Shaping a minibinder against an NTF2 family protein

The starting design is an 80-residue helical minibinder that sits with its third helix against the target, a nuclear transport factor 2 family protein from an Actinomycetes bacterium.

Starting design: SDRERERAREKLRELKEKIYRLVQRAERTDDEEEFEELLSEIISLVREFKDIAENSGIRGGGNLFVFKYLINKLIDRHRQ

Target, possibly one domain of the full protein: MATTEAATAREAITATVQQYIDGASSGDAAKLKDAFHPDAWMFGSVGGQRMDMPITQMIDLVVEQPLGSGGAYEARITSIEQEGDAATVRLEETGAWGSVSFVDFFSLAQIDGSWKIVGKTFVHTGGELPGT

Predicted starting complex, target first:
Amino acid sequence: MATTEAATAREAITATVQQYIDGASSGDAAKLKDAFHPDAWMFGSVGGQRMDMPITQMIDLVVEQPLGSGGAYEARITSIEQEGDAATVRLEETGAWGSVSFVDFFSLAQIDGSWKIVGKTFVHTGGELPGT
Amino acid sequence: SDRERERAREKLRELKEKIYRLVQRAERTDDEEEFEELLSEIISLVREFKDIAENSGIRGGGNLFVFKYLINKLIDRHRQ
């Protein structure tokens, strides 16, 4: 059983990741900026193409092409590991742009009293982009 | 309508392949005029991709996400 302090941290980490999920689904820049540290980076690939960029560029692209388009986007946190002011989260995403699946690994830190995602790595796990 | 959508998917696949081929060429060229011609053609093909996907009810958001990233990367790298 987690301590009260650890349970509070888990709730806050979950809330940060939920801001990512909601922001990515709807293309909401404010929610995405709340979830991420501004100096964060994303590294991964989609359909064999490297997608390695500052998080500010990822936010702009998501605002233009929200993952929730098509109405099928769902995401599930599958693990949270937390020690003090550091954490990692594994997230499964399905139905991105209707049919694409990813797994994300988030690195988080508690900075100035709030949990921020400082890094994202991801892998394309299923579904094909249209035209293949 | 199903056959029209299948024809559209085939066209989208052809456009995607051509876009990737032109991006690779643009990454390799040192010729400013060739780069500008390639970039202009890539942008035009991405617009055609978007139009066909929208008119056919095919979701193009994931490909358009990737294409925009590639265009941005070409522009940034070329100007450095």

Binder Phe65 rests among target Met51, Leu61, Val62, Gln65 and Trp97, with binder Leu64 and Lys68 alongside. Binder Val66, Tyr69 and Leu70 cover the target's strands, where Tyr69 hydrogen-bonds to the backbone of target Asp52. From a loop, binder Arg59 reaches target Gly70 and Gly98.

All structures here are computed, and every outcome is judged from those models rather than measured. Each design is compared with the reference, the best so far, which is initially the starting design. Swaps always refer to the binder.

1. What does p.Leu12Met + p.Phe65Gln do? It gives a much poorer predicted binder. In helix 1, Met12 gains a contact with target Gly131. The binder's new Gln65 hydrogen-bonds to the backbone of target Leu61 but loses the ring's packing on target Met51, Val62 and Gln65. A polar amide probably suits this greasy patch badly, though the swaps are not separated.

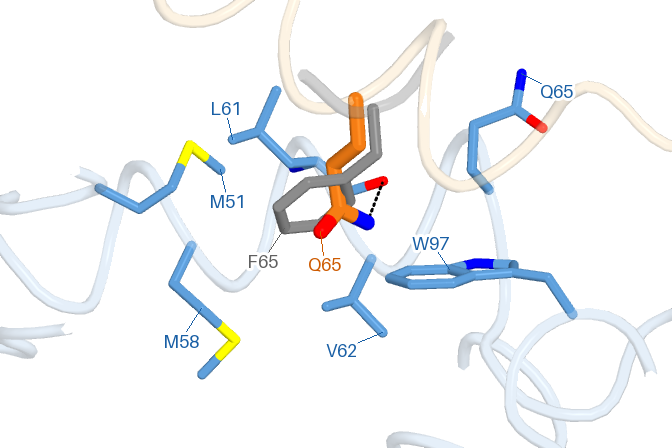
The p.Phe65Gln swap near target Met51, Leu61 and Trp97, with the old side chain gray, the new one orange and target residues blue. These views use one predicted model apiece and draw its polar contacts as dashes; the text goes by what most predictions agree on, which may be fewer bonds.

2. How does p.Arg13Lys + p.Gly61Ala fare? Predicted binding is about the same. In helix 1, Arg13 only grazes target Thr132, and lysine finds no lasting partner. In helix 3, Ala61 turns glycine's faint touch on target Gln65 and Trp97 into packing, without a net benefit for the pair.

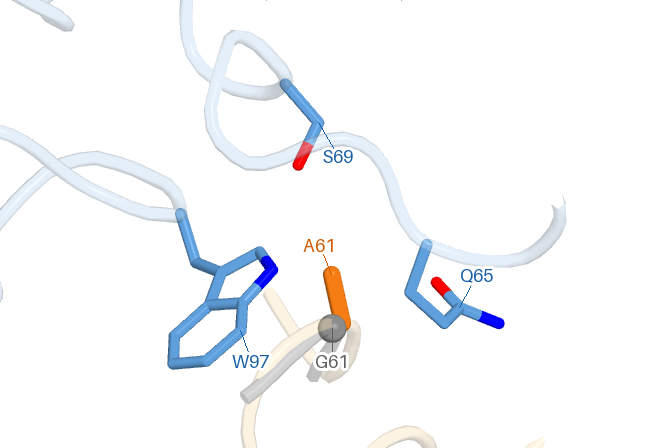
The p.Gly61Ala swap beside target Gln65, Ser69 and Trp97.

3. What comes of p.Phe65Trp? The design is a comparable predicted binder. Tryptophan keeps phenylalanine's partners, adds target Leu67 and hydrogen-bonds to the backbone of target Leu61 and Gln65. Binder Arg59 gains target Trp97, while binder Leu70 leaves target Gln49. The site appears to accept a larger ring without rewarding it.

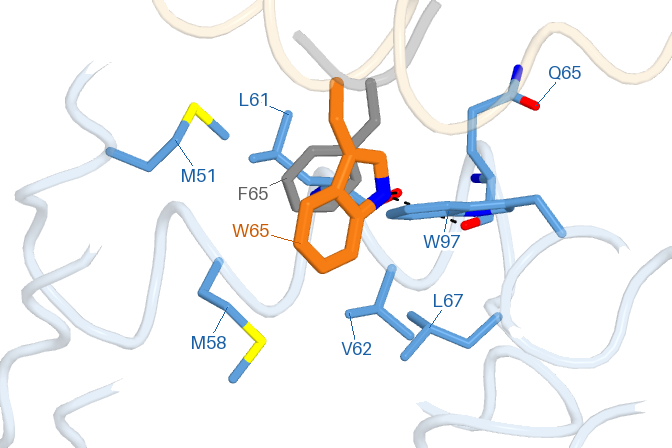
The p.Phe65Trp swap among target Met51, Leu61, Gln65, Leu67 and Trp97.

4. Does p.Arg13Gln change the prediction? Hardly: this is a similar predicted binder. Arginine's glancing contact with target Thr132 disappears, and elsewhere binder Asn72 hydrogen-bonds to target Gln57. As with lysine, position 13 seems too peripheral to matter, and the starting design remains the reference.

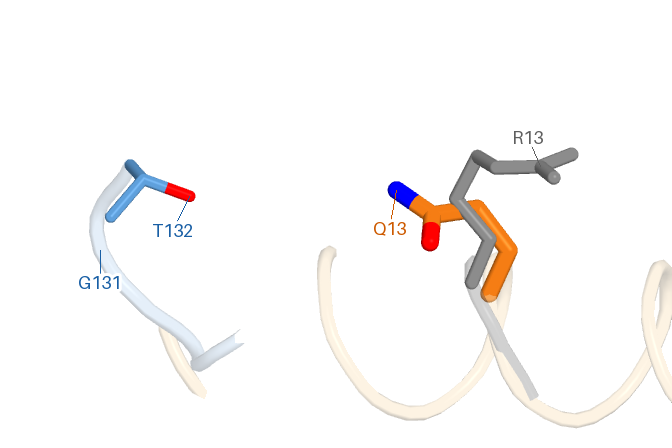
The p.Arg13Gln swap near target Gly131 and Thr132.

5. What happens with p.Asn72Ile? A better predicted binder results, and Ile72 is carried forward in the new reference. Both side chains merely brush target Gln57 and Leu61, so direct contacts do not explain the gain. Elsewhere, binder Tyr20 picks up target Gly131 and binder Lys68 meets target Glu64. Isoleucine suits a helix better than asparagine does and may steady helix 3.

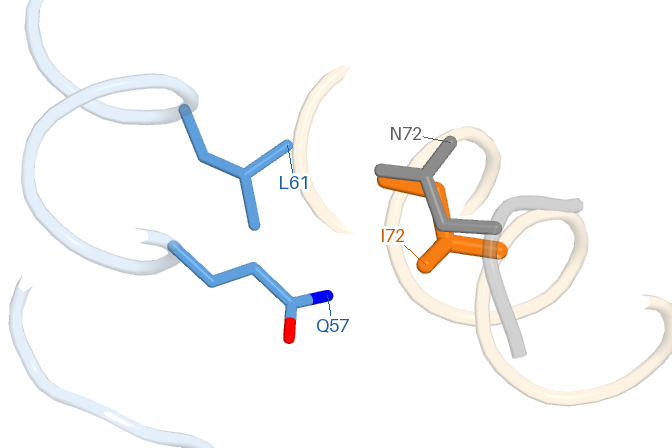
The p.Asn72Ile swap beside target Gln57 and Leu61.

6. Where does p.Asn63Glu + p.Phe65Trp lead? To a much poorer predicted binder. Glu63 adds target Leu129 to asparagine's contact with target Pro130. Trp65 reaches target Met42 but loses target Val62 and Gln65, and binder Val66 shifts from target Met51 to Val46. Tryptophan alone was neutral on the earlier reference, so suspicion falls on the new negative charge, or on the combination.

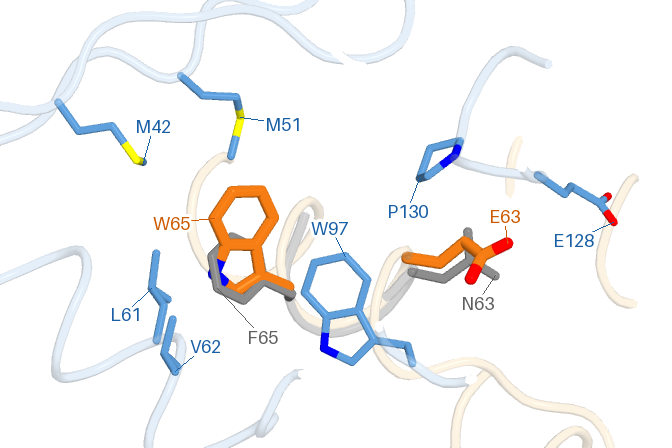
The p.Asn63Glu + p.Phe65Trp swaps with target Met42, Trp97, Glu128 and Pro130.

7. What is the effect of p.Val66Lys? The predicted binder is far poorer. Valine, in helix 3, packs on target Met51 and Pro130. Lysine keeps Met51 but trades Pro130 for target Gln49, and binder Phe67 also loses Pro130. A long, charged side chain probably fits badly where a compact nonpolar one sits between strand and tail.

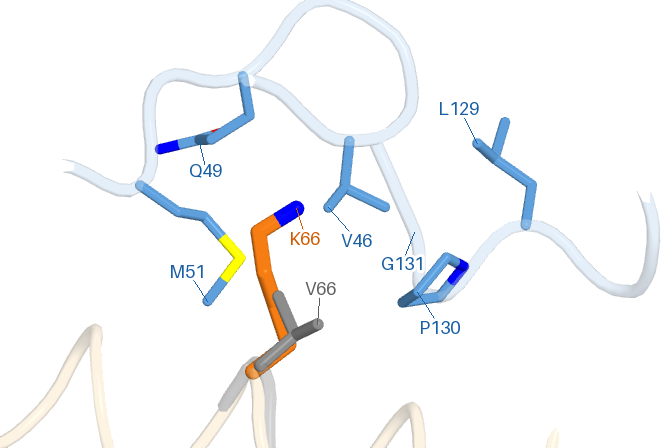
The p.Val66Lys swap among target Val46, Gln49, Met51 and Pro130.

8. How does p.Tyr20Lys + p.Asn63Leu compare? It is a poorer predicted binder. Tyr20, in helix 1, lies on target Pro130 and Gly131, whereas lysine holds no stable contact. Leu63 keeps target Pro130 and adds Leu129. Losing a flat ring against the target's tail may outweigh that extra packing, but either swap could be responsible.

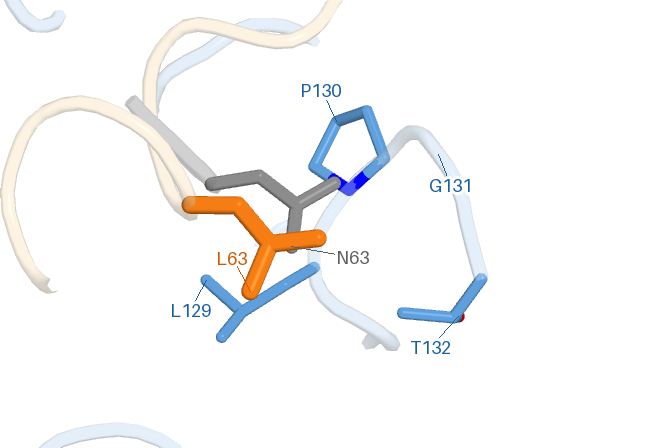
The p.Asn63Leu swap beside target Leu129, Pro130 and Gly131.

9. What follows from p.Tyr69Val? Predicted binding is poorer. Valine still touches target Met51, Met53 and Leu61, but gives up tyrosine's packing and backbone hydrogen bond at target Asp52. Binder Lys73 finds the backbone of target Arg50, while binder Phe65 loses target Met51. Position 69 likely needs length and a hydrogen-bonding group to engage the strand's edge.

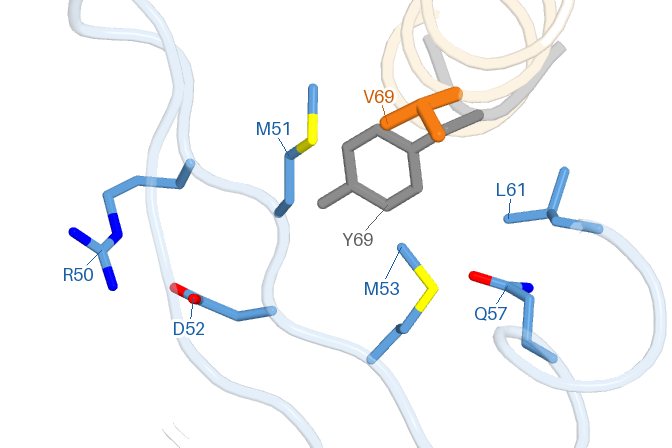
The p.Tyr69Val swap against target Met51, Asp52, Met53 and Leu61.

10. And p.Phe65Ile? This design is a poorer predicted binder than the reference. Isoleucine retains target Leu61, Gln65 and Trp97 but misses Met51 and Val62, and binder Val66 and Phe67 come off target Pro130. Being hydrophobic seems insufficient here: a side chain that branches close to the backbone may be the wrong shape.

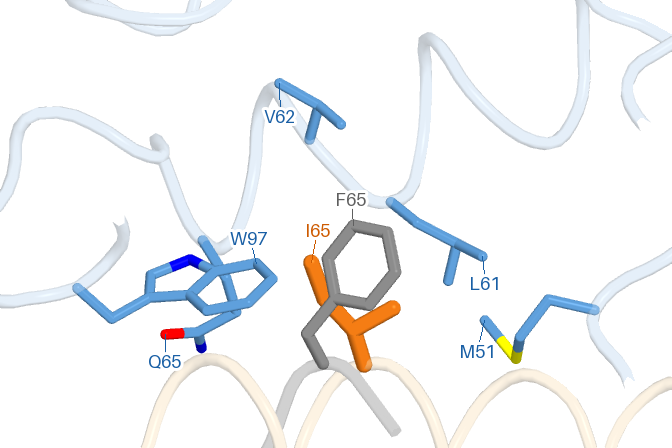
The p.Phe65Ile swap among target Met51, Leu61, Val62, Gln65 and Trp97.

11. What does p.Leu64His bring? It yields a poorer predicted binder. Histidine preserves leucine's packing on target Gln65 and adds a hydrogen bond to target Glu64, while binder Phe67 loses target Pro130. The contacts offer no clear cause, although a hydrogen bond at the rim competes with water and may be worth little.

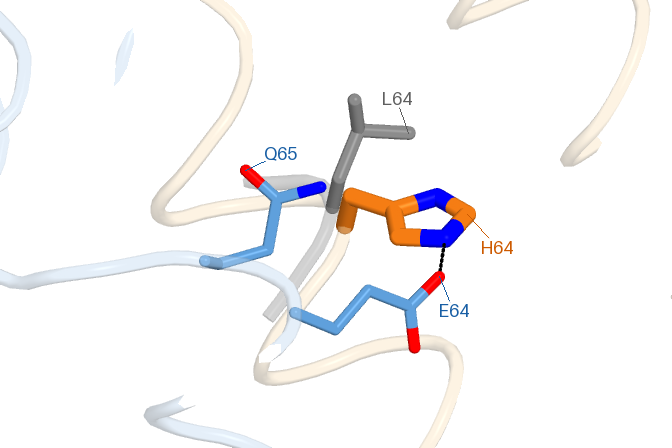
The p.Leu64His swap beside target Glu64 and Gln65.

12. How does p.Phe65Tyr + p.Ile72Tyr turn out? The pair makes a poorer predicted binder. Tyr65 has the same partners as phenylalanine, and Tyr72 packs on target Gln57 and Leu61, which isoleucine only skims. Fuller contact does not account for the decline. A hydroxyl in the nonpolar patch or the loss of Ile72 might.

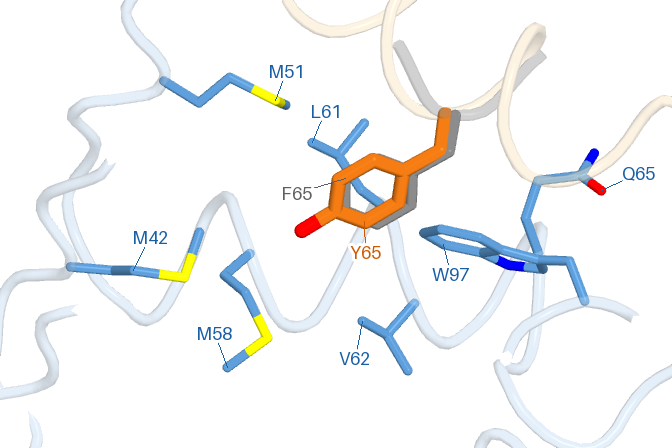
The p.Phe65Tyr swap among target Met51, Leu61, Val62 and Trp97.

13. What about p.Phe65Arg + p.Leu70Met? This is a much poorer predicted binder, and it cannot be placed on the target with confidence, so its contacts are unknown. In the reference, Phe65 fills the hydrophobic patch and Leu70 leans on target Gln49. Putting a charge into that patch is the likelier problem, since leucine to methionine is a mild change.

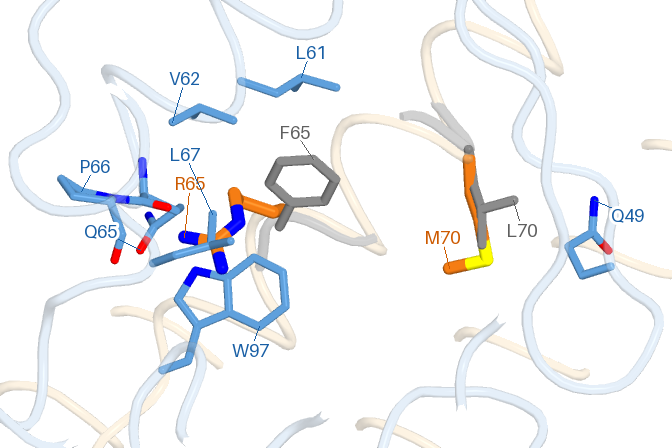
The p.Phe65Arg + p.Leu70Met swaps overlaid on the reference's pose, near target Gln49, Leu61 and Trp97.

14. What results from p.Phe65Leu + p.Tyr69Arg? An essentially equal predicted binder, so neither swap is kept. Leu65 holds the ring's partners except target Met51. Arg69 loses packing on target Asp52 and Leu61, but preserves the backbone hydrogen bond to Asp52 and adds one to target Gln57. Arginine plausibly supplies the reach and donor that valine lacks, though opposing effects could be cancelling.

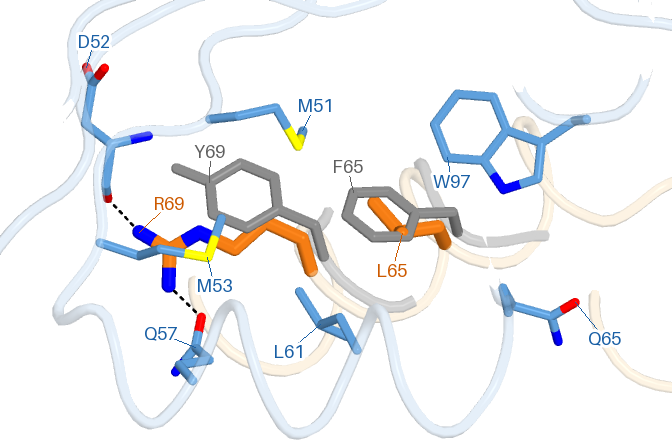
The p.Phe65Leu + p.Tyr69Arg swaps with target Met51, Asp52, Gln57 and Trp97.

15. How does p.Gly62Ile + p.Val66Tyr perform? It is a far poorer predicted binder. In helix 3, Gly62 scarcely meets target Trp97 and Leu129, whereas isoleucine packs on target Trp97, Val100 and Pro130. Tyr66 adds target Gln49 to valine's partners. However, binder Phe65, Phe67 and Leu70 lose contacts, suggesting that the combined bulk dislodges the helix.

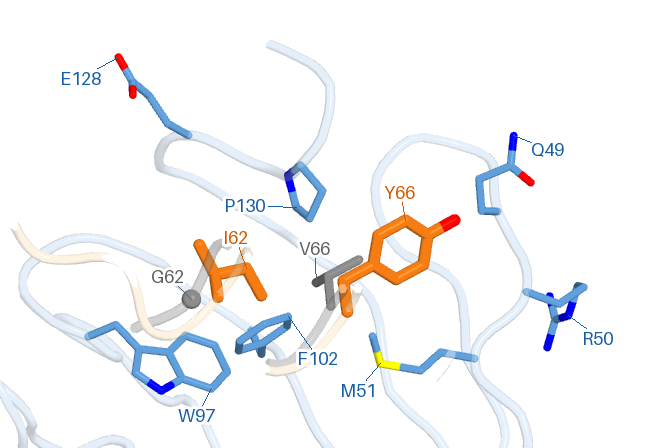
The p.Gly62Ile + p.Val66Tyr swaps among target Gln49, Met51, Trp97 and Pro130.

16. What does p.Gly62Ala + p.Phe65Leu give? A better predicted binder, which becomes the reference with both swaps. Ala62 packs on target Trp97 and Leu129, which glycine only grazes. Leu65 keeps target Leu61, Val62 and Gln65 but releases Met51 and Trp97. The target's tail changes partners: binder Lys16 and Phe49 gain Thr132 and binder Ile58 gains Gly131, while binder Tyr20 and Asn63 lose packing there. The smaller leucine may let alanine settle against the target.

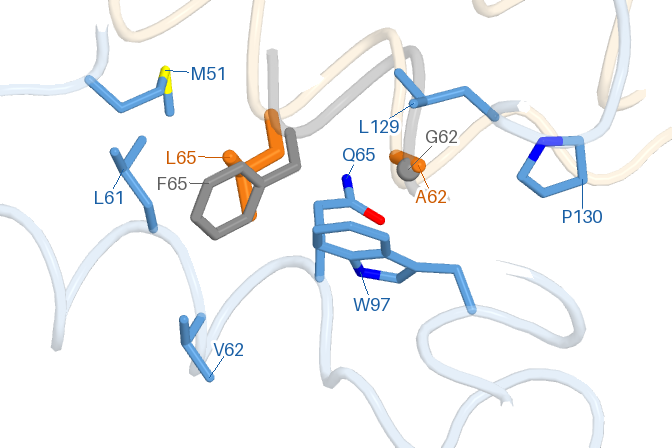
The p.Gly62Ala + p.Phe65Leu swaps with target Leu61, Val62, Trp97 and Leu129.

17. What happens when p.Leu65Phe restores the ring? The design is a much poorer predicted binder. Phenylalanine regains target Met51 and Trp97, while binder Ile58 loses target Gly131. Because the ring is tolerated alongside binder Gly62, it probably competes with Ala62 for room near target Trp97. The preferred side chain at 65 appears to depend on its neighbour.

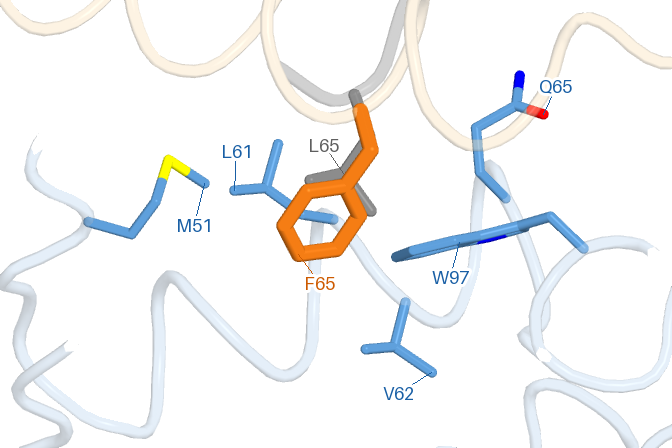
The p.Leu65Phe swap among target Met51, Leu61, Val62 and Trp97.

18. What happens when p.Ala62Gly removes the methyl? A poorer predicted binder results. Packing on target Trp97 and Leu129 fades to a light touch. Binder Arg59 loses its hydrogen bond to the backbone of target Trp97, and binder Phe49 leaves target Thr132. Alanine likely fills a small gap and stiffens the helix, so it contributes when paired with Leu65.

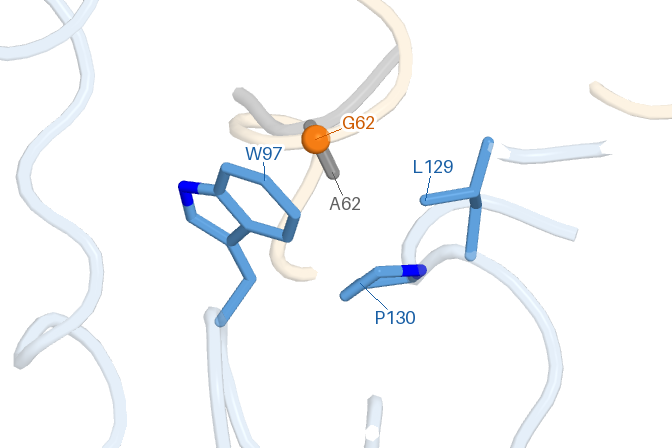
The p.Ala62Gly swap beside target Trp97, Leu129 and Pro130.

The best design overall is design 16, carrying p.Gly62Ala + p.Phe65Leu + p.Asn72Ile. It is a far better predicted binder than the start, and its interface is modelled with confidence.

Final design: SDRERERAREKLRELKEKIYRLVQRAERTDDEEEFEELLSEIISLVREFKDIAENSGIRGGANLLVFKYLIIKLIDRHRQ

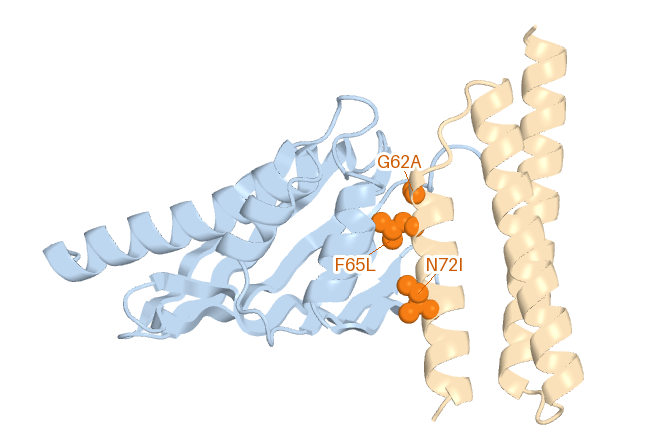
The whole final complex, with the target pale blue, the binder pale orange and side chains that differ from the start as orange spheres.

The predictions favor a closely fitted helix 3, with nonpolar side chains of matched size at its core. Binder Ala62 covers target Trp97 and Leu129, while binder Leu65 covers target Leu61, Val62 and Gln65. These work as a pair, since reverting either lowers predicted binding. Compact valine suits binder position 66, over target Val46 and Gln49. Position 69 appears to need a long side chain that lies on target Met51 and Met53 and hydrogen-bonds to the Asp52 backbone, as tyrosine does. At the rim, isoleucine is favored over asparagine at 72, and leucine over histidine at 64.

Around this core in the model, binder Lys68 forms a salt bridge with target Glu64, and binder Arg59 and Asn63 hydrogen-bond to the backbone of target Trp97 and Pro130, respectively. Binder Lys16, Phe49 and Ile58 hold the target's tail.

The predictions disfavor isoleucine at binder position 65, phenylalanine there alongside Ala62, lysine at 66 and valine at 69. Less certainly, because the swaps came in pairs, they also argue against glutamine or arginine at 65, glutamate at 63 and added bulk at 62 and 66. Against this target, they reward fit more than extra contacts.